User: The target is the alkaline proteinase inhibitor/outer membrane lipoprotein Omp19 domain-containing protein from Pseudovibrio.

Target sequence: MIGQALLFSTAVAAGIAFSEATEAASDNSACPAFVAGEWYNPDPELHDLSSIELEVSCEYQSPYIKARVKTSCRPRDCSWGWSDGYLHHSGLILLEYGGIFKSQRLNVRPGQNRLEVFMKTTVHGNESKNLQRNFILLRD

Starting binder: MARLVLPNYDGEIAERIYERFNKAFEALSEKYGPEEALEILMEYGDYDEDDDELVISPDDEDEYYVITADGIVEA

Reply: Every structure and outcome here is a model prediction, not an experimental result.

User: Binder strand residue D48 touches target C78 and S79, while binder E53 forms a salt bridge with target R76. Tell me if D48I/E53Y compromises predicted binding.

Reply: Yes, severely, so the starting design remains the current lead. The variant has no reliable placement on the target. Removing acids near the positive arginine is a plausible cause.

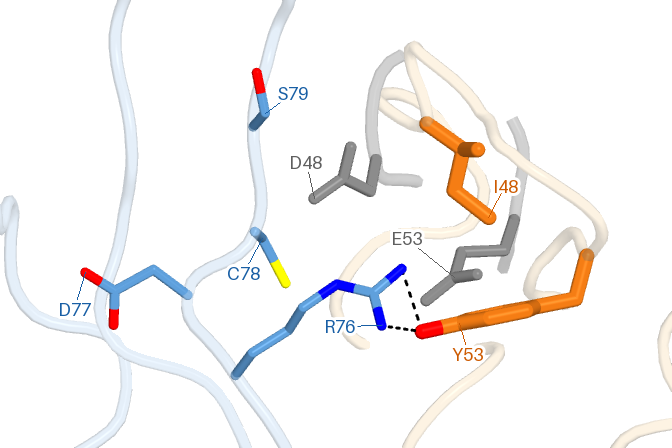
D48I/E53Y near target R76, D77, C78 and S79, with old side chains gray, new ones orange and target residues blue. The close-ups each come from a single predicted structure, whose polar contacts are dashed; the text goes by what most predictions agree on, which may be fewer bonds.

User: Binder L4 rests on target I100, E53 pairs with target R76, and D59 grazes target L46, H47 and R74. Will the target be bound less tightly after L4K/E53F/D59Y?

Reply: Yes, far less tightly in the prediction. No convincing complex emerges. Losing the salt bridge or putting charge against a hydrophobic residue could each contribute.

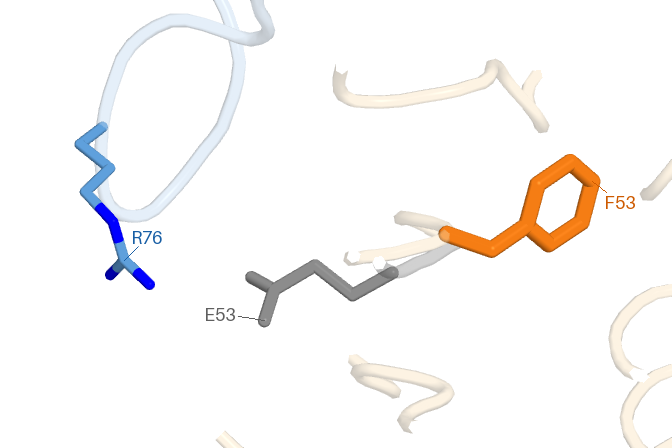
E53F beside target R76, with the variant laid onto the earlier design's pose.

User: Binder D48 sits against target C78 and S79, and D51 and E53 both pair with target R76. Quick sanity check on D48N/D51M/E53T: gain, loss, or wash?

Reply: A predicted loss. The binder shifts, and although N48 hydrogen-bonds to the backbone of target D77 and S79, M51 only brushes R76 and T53 has no stable contact. Neutral side chains probably cannot replace those charge pairs.

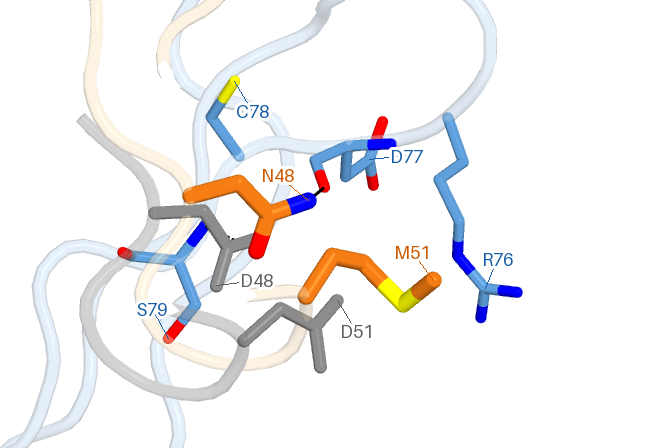
D48N/D51M near target R76, D77, C78 and S79.

User: Binder D46 hydrogen-bonds to target T71 and W80, D50 pairs with target R68, and D62 skims target R74. Tell me if D46W/D50K/D62E compromises modelled binding.

Reply: It does, badly. The model cannot place this variant with confidence. Tryptophan may be too bulky for that polar site, and lysine would bring like charge toward R68.

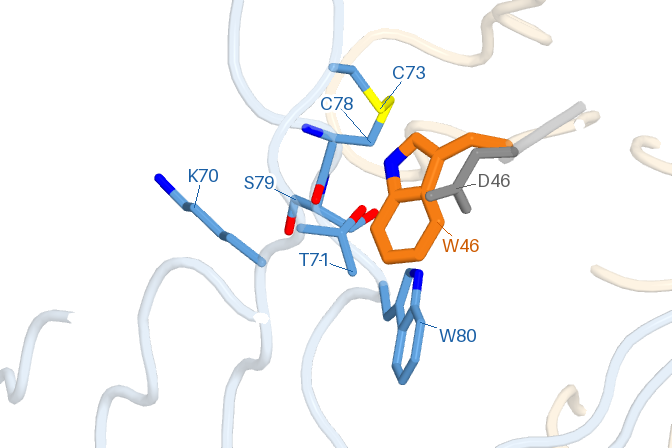
D46W near target T71, C73, C78 and W80, with the variant laid onto the earlier design's pose.

User: Besides binder D46 at target T71 and W80, loop residues E49 and E63 use their backbones to hydrogen-bond to target S79 and R74, respectively. Will the target be bound less tightly after D46E/E49P/E63K?

Reply: No, it is predicted to be bound more tightly, and this becomes the current lead. E46 keeps its predecessor's hydrogen bonds, and K63 keeps the backbone bond. P49 gives up the bond to S79 but lies against target W80 and G81. Proline may stiffen the loop, though no swap is tested alone.

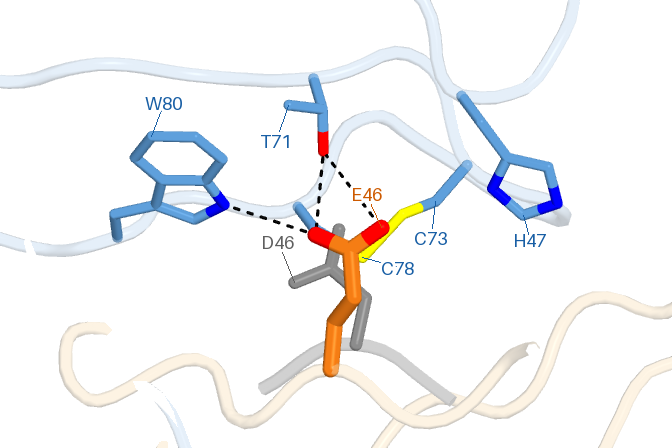
D46E among target H47, T71, C73, C78 and W80.

User: In the binder's helices, I17 contacts target I100 and M42 contacts target F101. I17E/M42E: gain, loss, or wash?

Reply: A predicted gain, and both swaps join the current lead. E17 still touches I100. E42 keeps F101, adds target V123, bonds through its backbone to target K102, and takes over a salt bridge with target K129 from binder E43. Glutamate likely suits a spot offering both nonpolar surface and positive charge.

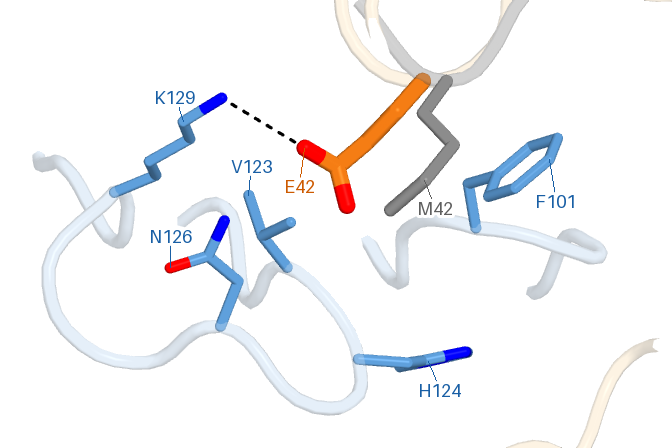
M42E near target F101, V123, H124 and K129.

User: Binder R16 has no lasting target contact, and loop residue D59 now hydrogen-bonds to target H47. Tell me if R16S/D59P compromises binding.

Reply: It doesn't; predicted binding strengthens, making this the current lead. S16 is also off the interface, and P59 only grazes target L46 and R74. Binder E43 regains target K129. Proline might steady the loop, but the new residues' contacts don't explain the gain.

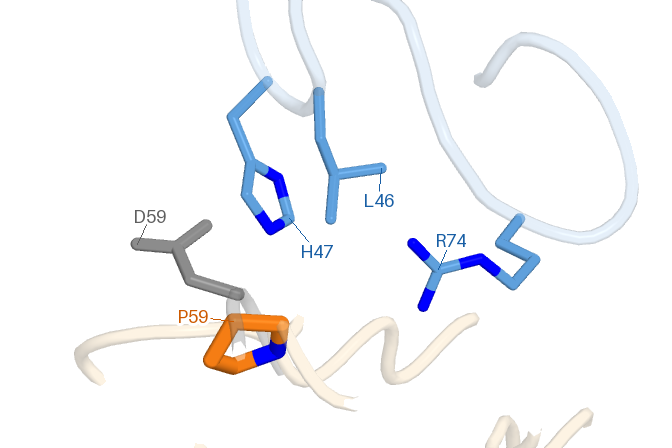
D59P near target L46, H47 and R74.

User: Binder E17 now just skims target I100, the backbone of P58 bonds to target R74, and Y64 lies against target R74 and P75. Is the target held less tightly after E17I/P58W/Y64N?

Reply: Yes, much less tightly, by prediction. I17 still only skims I100, W58 has no stable contact, and N64 keeps R74 but loses P75. This target loop probably favors the proline's backbone shape and the tyrosine's broad ring.

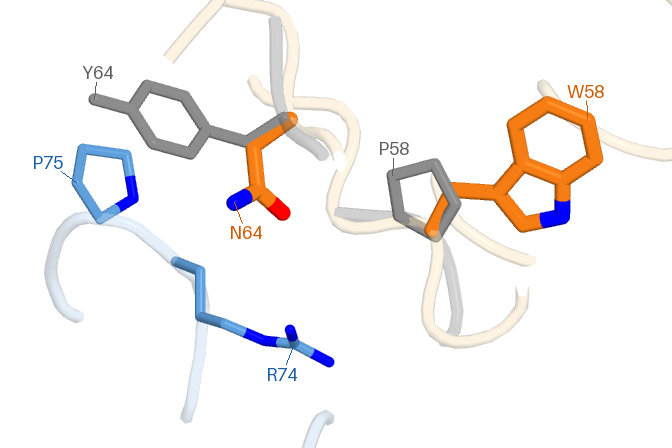
Y64N and P58W beside target R74 and P75.

User: Binder A14 and E15, where the first helix begins, make no consistent target contact. Quick check on A14S/E15D: gain, loss, or wash?

Reply: A computed loss. Neither new residue engages the target, so direct contacts offer no explanation. Serine and aspartate favor helices less, which might disturb the binder's shape.

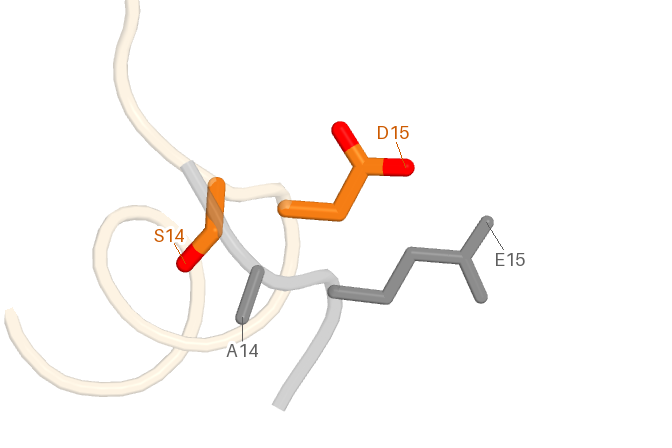
A14S/E15D, with no target residue close enough to draw.

User: Binder L4 touches target I100, F21 touches target I100 and F101, and D48 now pairs with target R76. Tell me if L4I/F21V/D48E compromises binding.

Reply: Yes, predicted binding is greatly compromised. V21 keeps both contacts, but I4 only brushes F101. E48 loses R76, and binder D50 loses its bonds to target R68 and S79. The longer acid may upset this polar network, so charge alone seems insufficient.

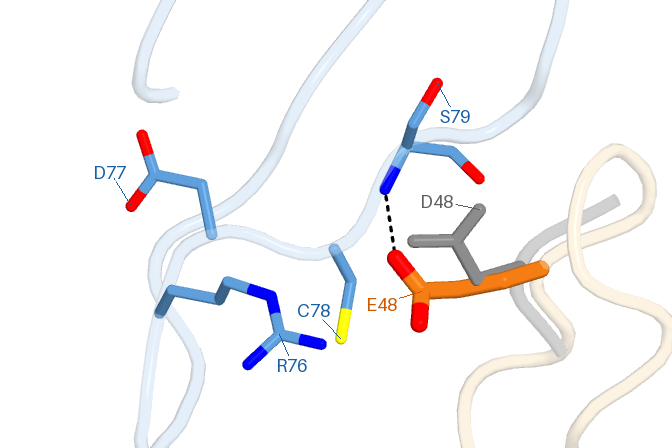
D48E near target R76, D77, C78 and S79.

User: Binder F21 sits against target I100 and F101, helix residue L38 hardly reaches F101, and terminal A75 has no regular contact. Will the target be bound less tightly after F21A/L38Y/A75G?

Reply: No, more tightly in the model, and this is now the current lead. A21 largely withdraws and G75 stays off the interface, while Y38 packs against target F101. Binder L4 moves onto F101, and binder P7 gains I100 and F101. The small alanine may make room for this repacking, though the swaps aren't separated.

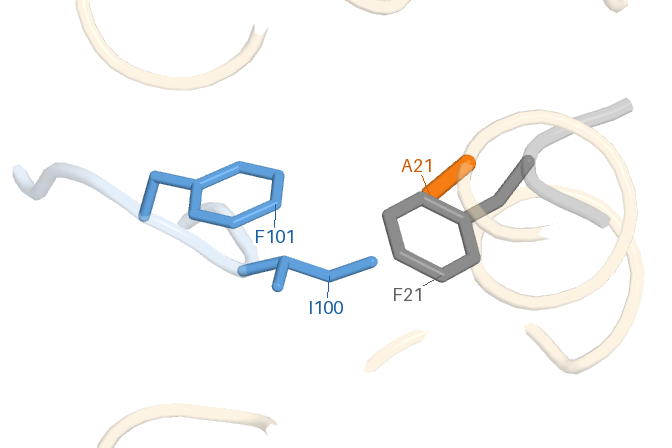
F21A beside target I100 and F101.

User: Binder loop residue I13 covers target G99 and I100, and E53 still pairs with target R76. I13Q/E53Q: gain, loss, or wash?

Reply: A predicted loss. Q13 loses its hold, Q53 scarcely meets R76, and binder P7 leaves the target. Amides presumably supply neither the greasy surface suited to I100 nor the charge suited to R76.

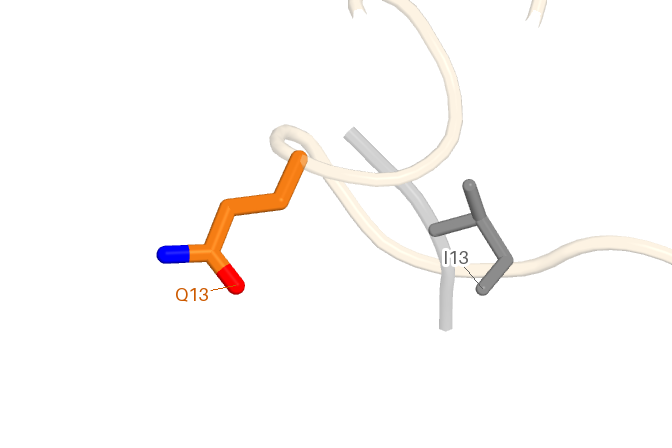
I13Q, with the old binder laid onto the new pose and no target residue close enough to draw.

User: Binder Y9 lies on target G99 and H124, E53 pairs with target R76, and strand residue V55 touches target C78. Tell me if Y9E/E53R/V55I compromises binding.

Reply: Yes, the predicted drop is large. I55 keeps C78, but E9 only grazes the tyrosine's former partners. R53 puts positive charge beside R76, and binder D48 loses its salt bridge there. Repulsion is a likely contributor.

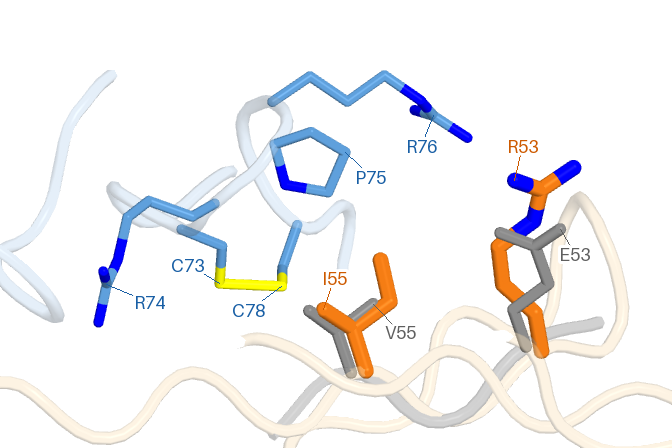
V55I and E53R near target C73, R74, R76 and C78.

User: Binder L4 and Y38 both contact target F101. Is the target bound less tightly after L4V/Y38F?

Reply: Yes, the model has it bound less tightly. F38 stays on F101, but V4 leaves it and merely brushes target H124, while binder P7 loses target I100 and F101. Valine may be too short to support the cluster, though the missing hydroxyl could also matter.

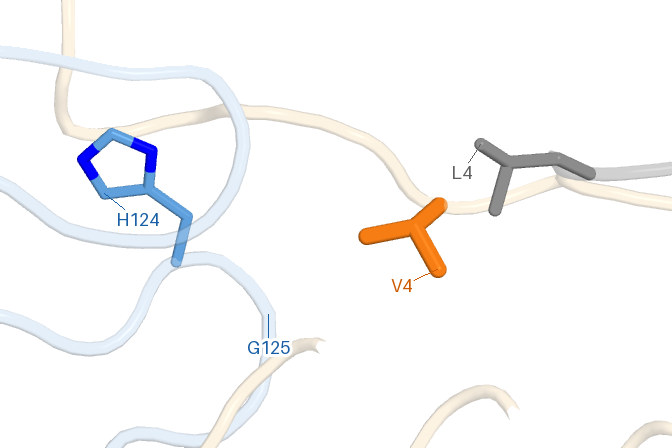
L4V near target H124 and G125, with the old binder laid onto the new pose.

User: Binder E17 now hydrogen-bonds to the backbone of target I100, and E42 engages target F101, K102, V123 and K129. Sanity check on E17I/E42K: gain, loss, or wash?

Reply: A large predicted loss. I17 touches I100 but cannot make that hydrogen bond. K42 trades the glutamate's contacts for a bond to the backbone of target G125, and the binder shifts. Reversing the charge near K129 probably contributes.

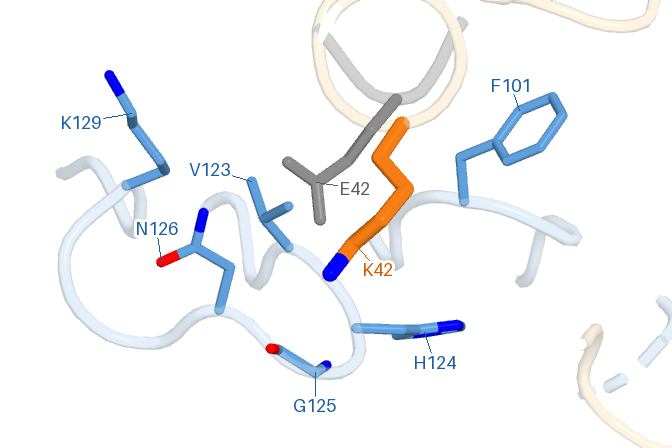
E42K near target F101, V123, G125 and K129.

User: Binder E17 bonds to target I100, D50 to target R68 and S79, and P59 skims target L46 and R74. Tell me if E17L/D50S/P59E compromises binding.

Reply: Yes, predicted binding is far weaker. E59 reaches target H47, but L17 barely meets I100 and S50 makes no lasting contact. Losing the polar anchors at 17 and 50 likely outweighs the new contact.

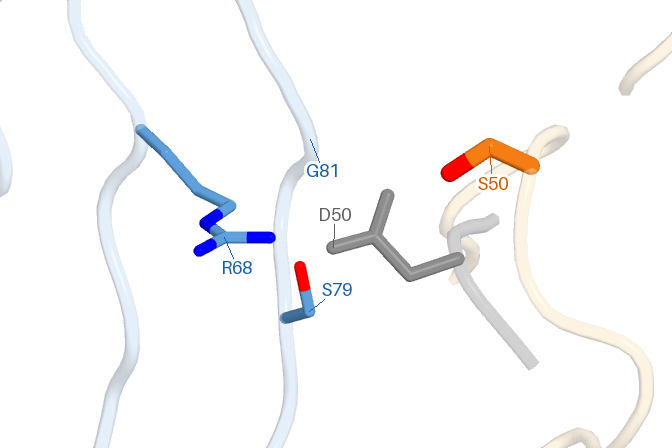
D50S near target R68, S79 and G81.

User: Which design comes out best, and what does this target want?

Reply: The current lead, carrying R16S/I17E/F21A/L38Y/M42E/D46E/E49P/D59P/E63K/A75G, is best. It is predicted to bind far better than the start, with a confidently modelled interface.

Final binder: MARLVLPNYDGEIAESEYERANKAFEALSEKYGPEEAYEILEEYGEYDPDDDELVISPPDEDKYYVITADGIVEG

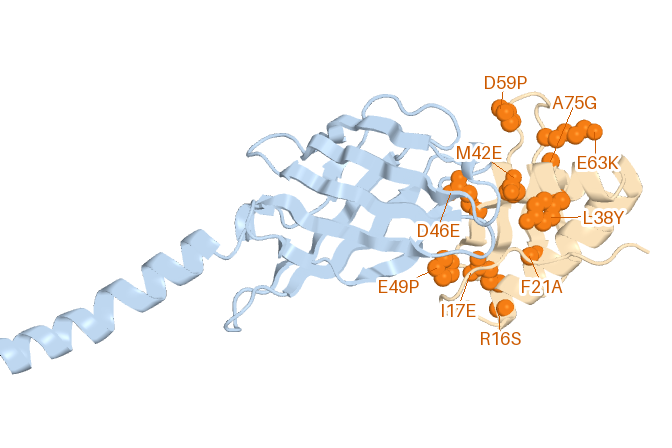
The whole final complex, with the target pale blue, the binder pale orange and side chains that differ from the start as orange spheres.

Since the swaps come in groups, individual preferences are inferences. The predictions favor acids facing the target's positive residues: binder D48, D51 and E53 at R76, D50 at R68, and E42 and E43 at K129. Binder E46 suits hydrogen bonding to target H47, T71 and W80, and binder E17 to the target's I100 backbone.

They also favor hydrophobic or aromatic side chains at binder L4, P7, Y9, I13 and Y38 around target G99, I100, F101 and H124, with alanine at binder 21 alongside Y38. Binder P58 and Y64 suit the target loop at R74 and P75.

The predictions argue against neutralizing or reversing the interface acids, lengthening binder D48, putting tryptophan at binder 46 or 58, and shortening binder L4.